# Tuning a nanobody against a PEGA domain protein from Idiomarina

A loop leucine stands out at this site, forming a hydrophobic patch with a phenylalanine and a valine amid charged and polar neighbors. The target is a PEGA domain-containing protein from Idiomarina, possibly just one domain of it, and the binder is a 113-residue nanobody. All structures and binding effects here are computed, not measured, and may be mistaken.

Target sequence: MKKALLLAASLSLLTTACAYQPHQETQVVDDRPQVSFVWQHDSVDADQAEVYVDGQRFGTVSEFAYPDNAVPVLIGEHVIEVRHGDTVLYSKRDYFGESISYKLEVTND

Starting nanobody: EVQLVESGGGVVQPGGSLRLSCVASRIDLDGNYLAWYRQTPGNQRDWLATIGSGGGTYYADSVKGRFTVSRDNAKNTVYLQMNSLRPEDTALYYCRDYLSLYWGQGTLVTVSS

Structure prediction before any mutation:
Amino acid sequence: MKKALLLAASLSLLTTACAYQPHQETQVVDDRPQVSFVWQHDSVDADQAEVYVDGQRFGTVSEFAYPDNAVPVLIGEHVIEVRHGDTVLYSKRDYFGESISYKLEVTND
Amino acid sequence: EVQLVESGGGVVQPGGSLRLSCVASRIDLDGNYLAWYRQTPGNQRDWLATIGSGGGTYYADSVKGRFTVSRDNAKNTVYLQMNSLRPEDTALYYCRDYLSLYWGQGTLVTVSS
Repeated sequence: MKKALLLAASLSLLTTACAYQPHQETQVVDDRPQVSFVWQHDSVDADQAEVYVDGQRFGTVSEFAYPDNAVPVLIGEHVIEVRHGDTVLYSKRDYFGESISYKLEVTND
Repeated sequence: EVQLVESGGGVVQPGGSLRLSCVASRIDLDGNYLAWYRQTPGNQRDWLATIGSGGGTYYADSVKGRFTVSRDNAKNTVYLQMNSLRPEDTALYYCRDYLSLYWGQGTLVTVSS
């Protein structure tokens, strides 16, 4: 028992020289739902369309374009809006679940 | 580092009330949406309520009408007022905003049955 603890402590000191990135990386778990946008709107550029989650602005649709980018949201029910100035181009109220990726398609309608 | 601290939990009888607090350090909660959750042993965390940037609120059906989320920006605090408590409301309660990457310690609510 005590010899095993001493060996573990020695290994910890040796691994500190190698150490440290993987333990830190493996302990960070992002459970937040991820939301990406597919932009199919003809008259407004994705760079000028703004993403709101529950009234909070997060950036432009182009910053969160499927498949390479996403905005994380909290687990739970949210209203996601896309706005151009004062005009709401898209609005979705839905439940967003743990670690699920969502693809929201924004069209002219 | 952003940290949210839950407090206000305790032991109450069925039908009782508690007000939970969620206090942020190092960030201003004004303009940020924030949500409340609870967890019983062996289960996933359940979403309960969200307060939006403009003050709009959303509630899970299980708590609608009994729980109220509110914000006091002067104290950098979000509250969960819990009324008409039931034994099934016994849980660890957590708050989280977008900037929080980790769950806090939570605050324990026990409704004696």

Numbering runs sequentially along each chain, without an antibody scheme. Substitutions are always in the binder, and each variant is built from and compared with the incumbent, the best design so far.

Initially, the binder's CDR1 and CDR2 meet the target around V53 to F58, while CDR3 reaches target V28, D31 and R32. In the binder's framework, Y37 hydrogen-bonds to the backbone of target I75, and W47 lies against target G76, E77 and Y95.

## N32R/Y33M/Y58R

In CDR1, N32 hydrogen-bonds to target Q56, while Y33 spans target V53, D54, Q56, F58, L74 and H78. Y58 in CDR2 hydrogen-bonds to target D54 and rests on target V79 and R93.

The variant ranks higher and becomes the incumbent. Binder R32 finds no lasting partner, but M33 stays against target V53, D54, F58 and L74. R58 forms a salt bridge with target D54 and touches target E77, although the positive target R93 is close. Binder G31 and S53 gain hydrogen bonds to target Q56. A flexible hydrophobe on the patch and a cation beside the acids plausibly help, though their contributions cannot be separated.

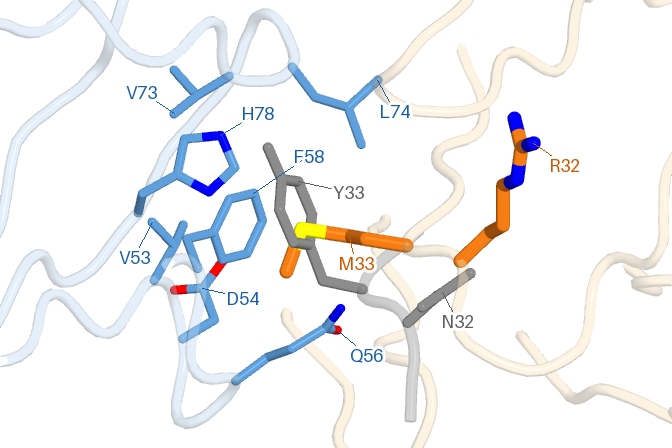
Y33M and N32R near target V53, Q56, F58 and L74, with old side chains gray, new ones orange and target residues blue. In every panel, a dashed line is a polar contact in that particular model; the text follows the consensus of the predictions, so the two can differ.

## G31Y/M33R/L101S

G31 makes a backbone hydrogen bond to target Q56, M33 covers the hydrophobic patch, and L101 in CDR3 leans on target V28 and D30.

This combination is predicted to be strongly deleterious, and no reliable binding mode emerges. One likely cost is placing arginine's charge against target V53, F58 and L74.

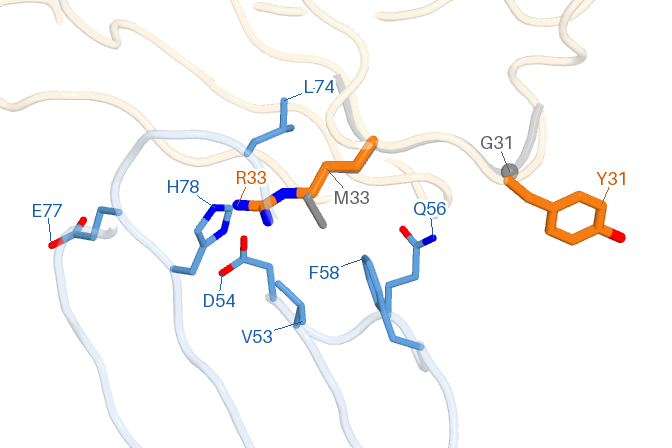
M33R and G31Y overlaid on the incumbent's pose, near target V53, Q56, F58 and L74.

## L34A/A35P/G52P

CDR1's L34 grazes target L74, A35 sits against it, and G52 in CDR2 brushes target Q56.

The variant ranks far lower. P35 still meets target L74 and P52 reaches target D54, but A34 has no stable contact, and the hydrogen bonds that G31 and S53 had gained to target Q56 disappear. Position 34 usually faces a nanobody's core, so shrinking it beside a new proline may distort the loop's base.

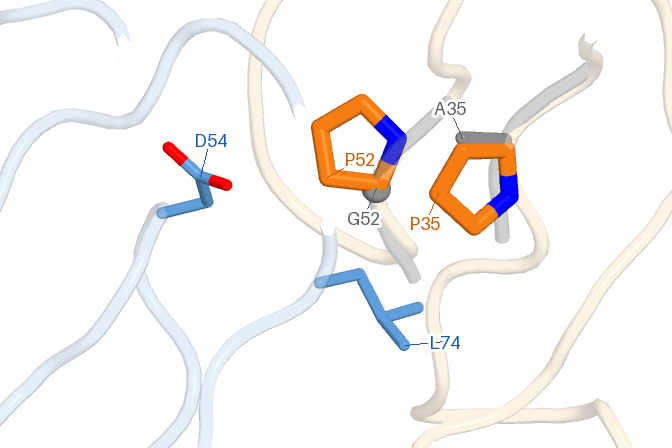
A35P and G52P near target D54 and L74, with the old binder overlaid on the new pose.

## R96A/L101G/Y102F

In CDR3, R96 forms a salt bridge with target D31 and lies against target L74. L101 contacts target V28 and D30, and Y102 skims that valine.

Affinity is expected to fall sharply, and the model cannot place the binder with confidence. Losing both the salt bridge and the leucine's packing may leave CDR3 poorly anchored.

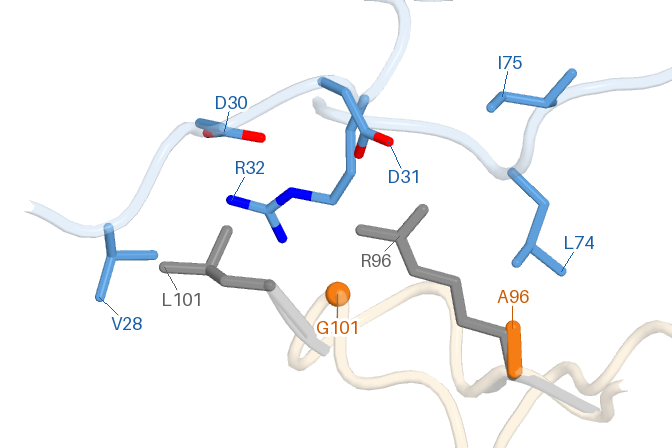
L101G and R96A overlaid on the incumbent's pose, near target V28, D30, D31 and L74.

## L34P/D97L/Y102N

L34 and CDR3's D97 only graze target L74, as Y102 does target V28.

These substitutions are predicted to destabilize the complex severely, leaving no dependable pose. Such light contacts do not explain the drop, but proline may disrupt the strand at position 34.

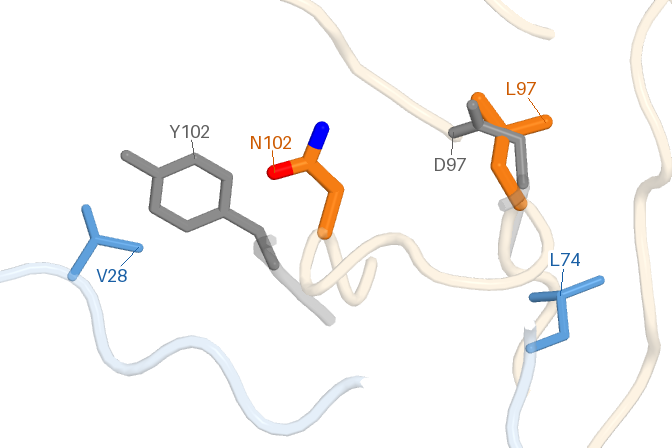
Y102N and D97L overlaid on the incumbent's pose, near target V28 and L74.

## G52L/S53G/R96G

G52 brushes target Q56, S53 hydrogen-bonds to it through backbone and side chain, and R96 pairs with target D31.

The variant ranks far lower, with its placement unresolved. The glycines remove polar side chains from separate parts of the interface, which probably weakens both.

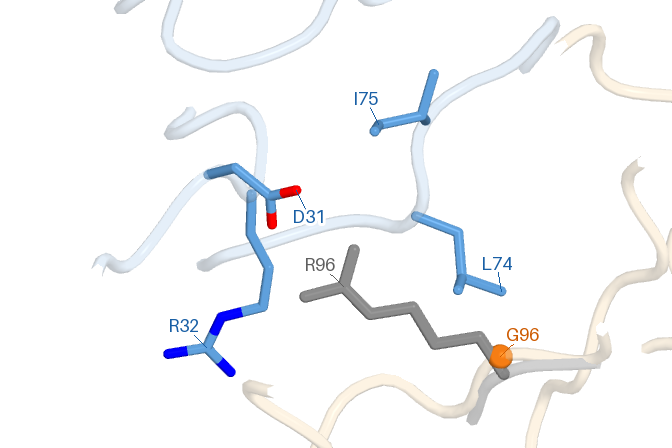
R96G overlaid on the incumbent's pose, near target D31, R32 and L74.

## G31K/G52P/L101A

G31's backbone bonds to target Q56, G52 lightly touches the same residue, and L101 rests on target V28 and D30.

Together, the substitutions are expected to enhance affinity, and this variant becomes the incumbent. K31 only skims target Q56, P52 settles against target D54, and A101 keeps contact with target D30. Binder M33 adds packing on target Q56, and R58 on target D54. Proline may stiffen CDR2 in a useful shape, though no substitution is isolated. Its presence here suggests that L34A or A35P caused the earlier drop with G52P.

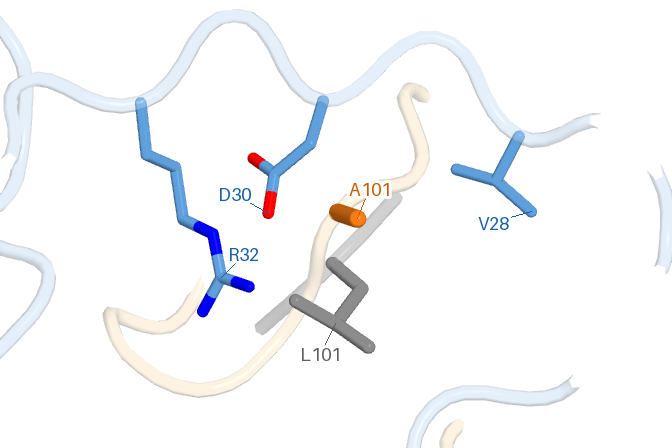
L101A near target V28, D30 and R32.

## G56N/D97A/Y102P

G56 in CDR2 grazes target D54, D97 grazes target L74, and Y102 now rests on target V28.

The predicted effect is strongly deleterious, and no trustworthy pose remains. Proline gives up the aromatic surface and constrains the backbone, which may unsettle the end of CDR3.

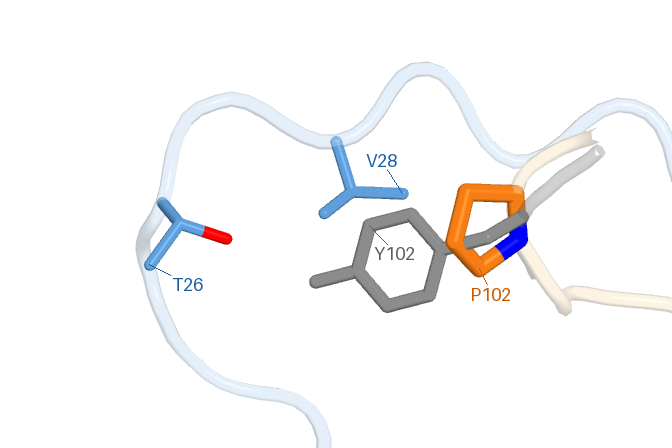
Y102P overlaid on the incumbent's pose, near target T26 and V28.

## L34I/L99D/Y102W

L34 is marginally in contact with target L74, L99 in CDR3 makes a backbone hydrogen bond to target R32, and Y102 covers target V28.

The variant ranks far lower and yields no convincing complex. Aspartate could be repelled by target D30 and D31, or tryptophan could be too bulky.

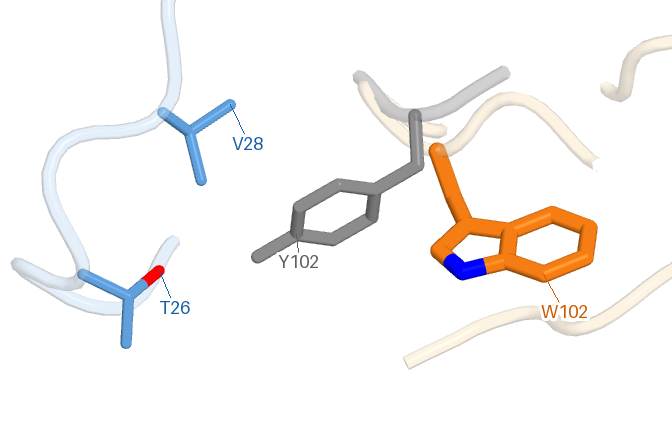
Y102W overlaid on the incumbent's pose, near target T26 and V28.

## M33Y/R96I/Y98M

M33 covers the patch, and R96 pairs with target D31. Y98 in CDR3 lies on target F58 and L74, with a backbone hydrogen bond to target R32.

A large loss of affinity is expected, and the binding mode is uncertain. Tyrosine at 33 fits the starting complex, so losing the salt bridge or the ring at 98 seems the likelier cause.

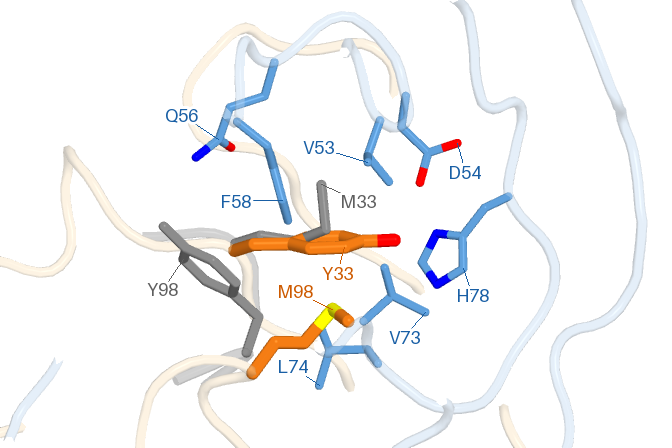
M33Y and Y98M overlaid on the incumbent's pose, near target V53, Q56, F58 and L74.

## G55F/R96S/Y102W

G55 in CDR2 just reaches target D54, R96 contacts target D31 and L74, and Y102 meets target V28.

The complex is predicted to be greatly destabilized, with no clear pose. Serine has neither arginine's charge nor its reach, and phenylalanine may strain a glycine-rich turn.

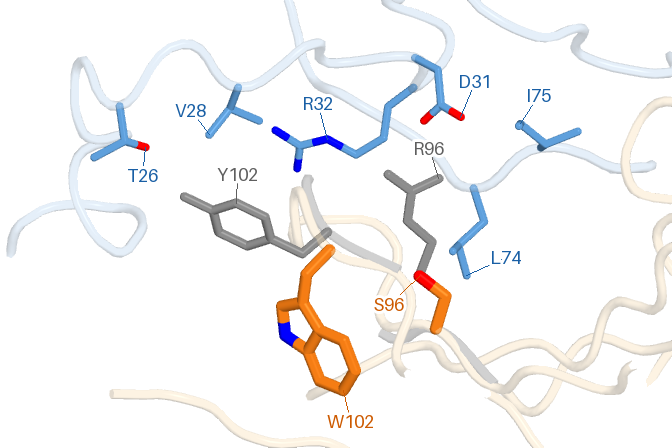
R96S and Y102W overlaid on the incumbent's pose, near target V28, D31 and L74.

## A35S/R96E/D97S

A35, R96 and, more faintly, D97 all touch target L74, while R96 also bridges to target D31.

This variant ranks far lower and cannot be placed reliably. Glutamate would face the acidic target D31, so repulsion probably outweighs any attraction to the neighboring target R32.

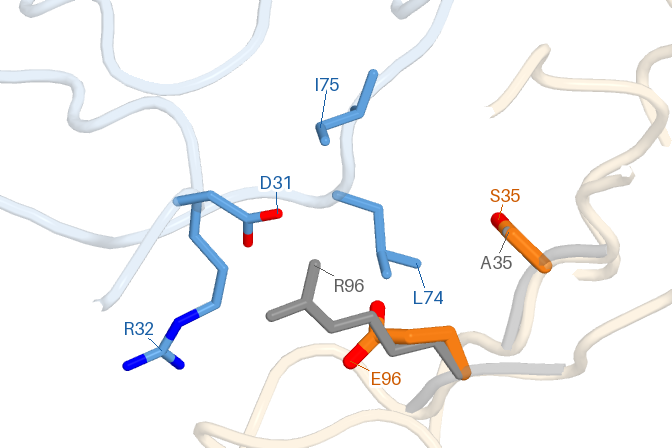
R96E and A35S overlaid on the incumbent's pose, near target D31, R32 and L74.

## P52W/Y98F/Y102D

P52 sits against target D54, Y98 against target F58 and L74, and Y102 against target V28.

The set is predicted to be highly deleterious, without a credible pose. Y98F is chemically mild, whereas tryptophan may crowd CDR2 and aspartate is a poor partner for valine.

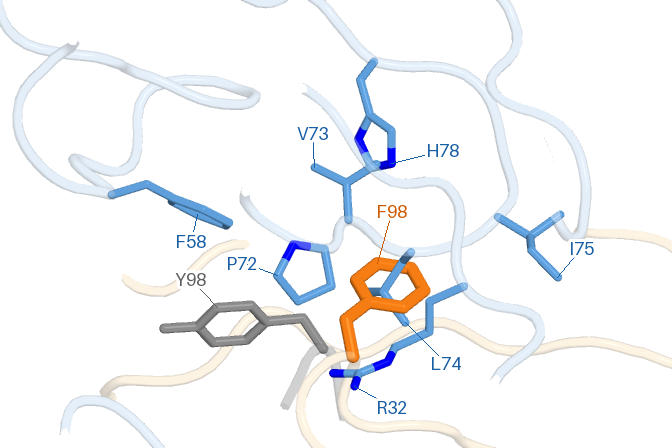
Y98F overlaid on the incumbent's pose, near target R32, F58 and L74.

## G54L/R58T/Y98F

G54 in CDR2 brushes target Q56, and Y98 lies on the patch. In the incumbent, R58 forms salt bridges with target D54 and E77 and rests on target V79.

The substitutions are expected to reduce affinity greatly, and the pose is unresolved. Threonine cannot replace those charge pairs, a plausible cause, although Y98F again accompanies a drop and may contribute.

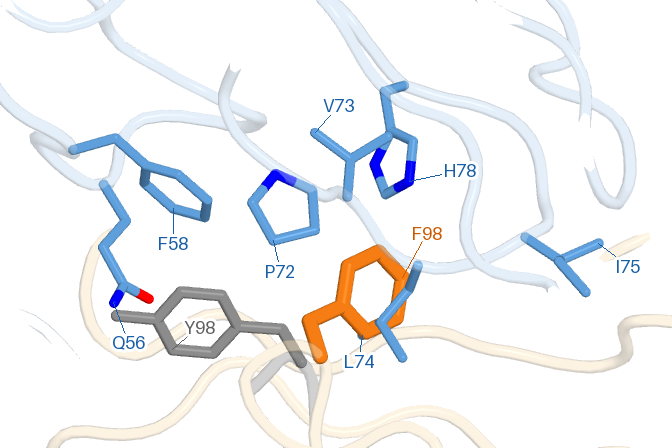
Y98F overlaid on the incumbent's pose, near target Q56, F58 and L74.

## Y98L/L99H/Y102G

The backbones of Y98 and L99 hydrogen-bond to target R32, while the rings of Y98 and Y102 cover target F58/L74 and V28, respectively.

The variant ranks far lower and adopts a different pose. L98 now meets target Y95, H99 meets target I100, and G102 has no persistent partner. Without its rings, CDR3 seems unable to hold its original place.

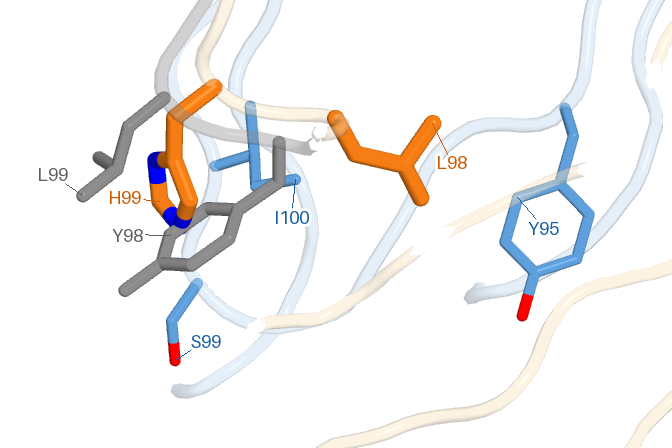
Y98L and L99H near target Y95 and I100, with the old binder overlaid on the new pose.

## K31G/R58K/A101S

K31 skims target Q56, R58 bridges target D54 and E77, and A101 touches target D30.

Strong destabilization of the complex is predicted. G31 regains its backbone bond to target Q56, and S101 still meets target D30. K58 keeps the salt bridge to target D54 but loses target E77 and V79, while remaining near target R93. Arginine's broad guanidinium group may span the acids better than lysine's amine, though the other substitutions could also matter.

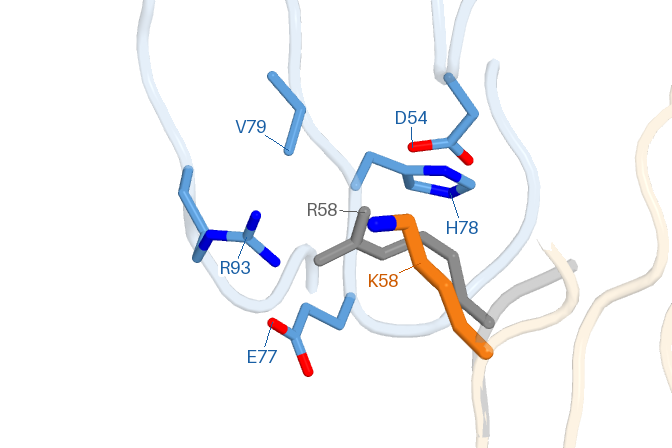
R58K near target D54, E77, V79 and R93.

## S53D/G56Y/A101G

S53 makes a backbone hydrogen bond to target Q56, G56 grazes target D54, and A101 contacts target D30.

The variant ranks far lower, and its pose shifts. The new residues make only glancing contacts: D53 with target Q56, Y56 with target D54 and V79, and G101 with target R32. Binder M33 and A35 both leave target L74, and M33 also loses target V53, suggesting that the altered loops pull CDR1 off the patch.

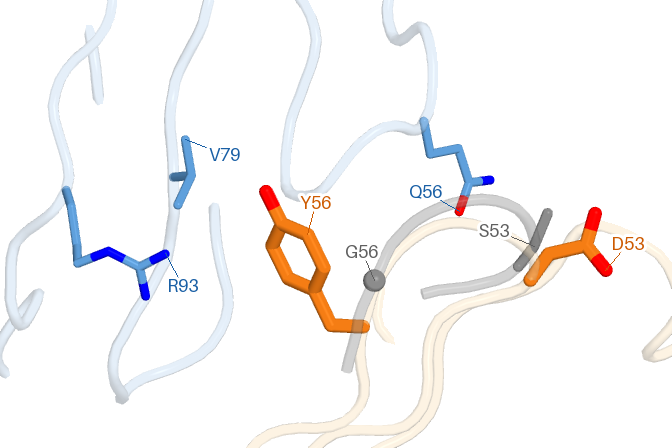
G56Y and S53D near target Q56, V79 and R93.

## D97S/Y98L/S100R

D97 brushes target L74, Y98 covers target F58 and L74, and S100 in CDR3 lightly touches target R32.

A steep reduction in affinity is expected, and no firm pose is found. The new arginine may repel target R32, while leucine lacks tyrosine's flat packing surface.

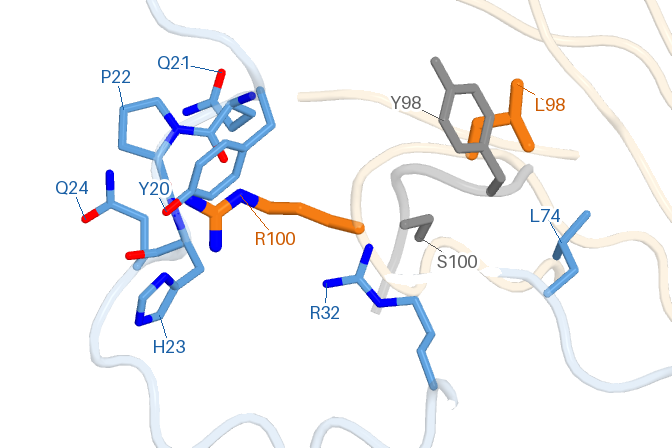
Y98L and S100R overlaid on the incumbent's pose, near target R32 and L74.

## L34I/P52M/Y102A

L34 grazes target L74, P52 rests on target D54, and Y102 on target V28.

These substitutions are predicted to be very deleterious, leaving the binder's position uncertain. Methionine may loosen CDR2, and alanine probably falls short of the valine.

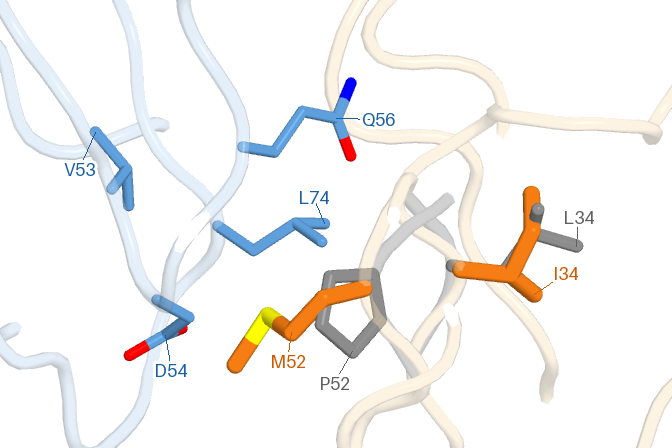
P52M and L34I overlaid on the incumbent's pose, near target D54, Q56 and L74.

## What this target wants from a binder

The best design carries G31K/N32R/Y33M/G52P/Y58R/L101A. It ranks far higher than the start, with moderate confidence in its predicted interface.

Final nanobody: EVQLVESGGGVVQPGGSLRLSCVASRIDLDKRMLAWYRQTPGNQRDWLATIPSGGGTRYADSVKGRFTVSRDNAKNTVYLQMNSLRPEDTALYYCRDYLSAYWGQGTLVTVSS

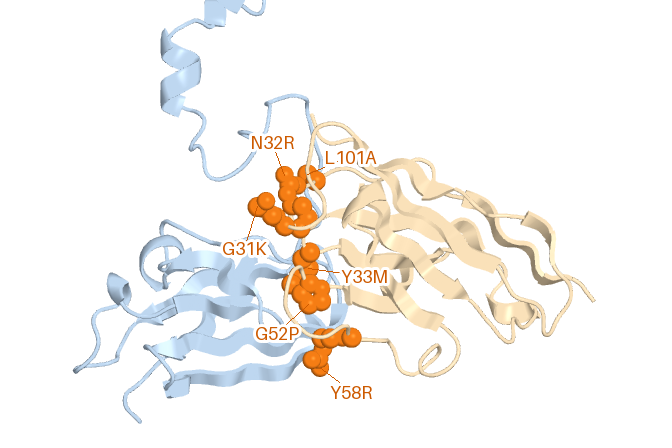
The final complex, with the target pale blue, the binder pale orange and the substituted side chains as orange spheres.

Since substitutions always come in groups, individual preferences remain inferences. The predictions favor hydrophobic cover for target V53, F58 and L74, supplied by binder M33, a small A35 and the ring of Y98. They also favor arginines on either side: binder R58 for target D54 and E77, and binder R96 for target D31. Every variant replacing R96 loses a reliable pose.

Around this center, the favored binder has a compact P52 against target D54, a small A101 at target D30 and Y102 on target V28. Its backbone hydrogen-bonds to target Q56 at position 53 and to target R32 at 98 and 99. Binder framework residues Y37 and W47 pack around target I75, and W103 hydrogen-bonds to target D31.

The predictions argue against charge at binder position 33, trading either the 58 or 96 arginine even for another polar residue, and bulk at 52 or in the CDR2 glycine turn. They also favor leaving binder L34, D97, Y98 and Y102 alone, since every variant altering one of them ranks far lower.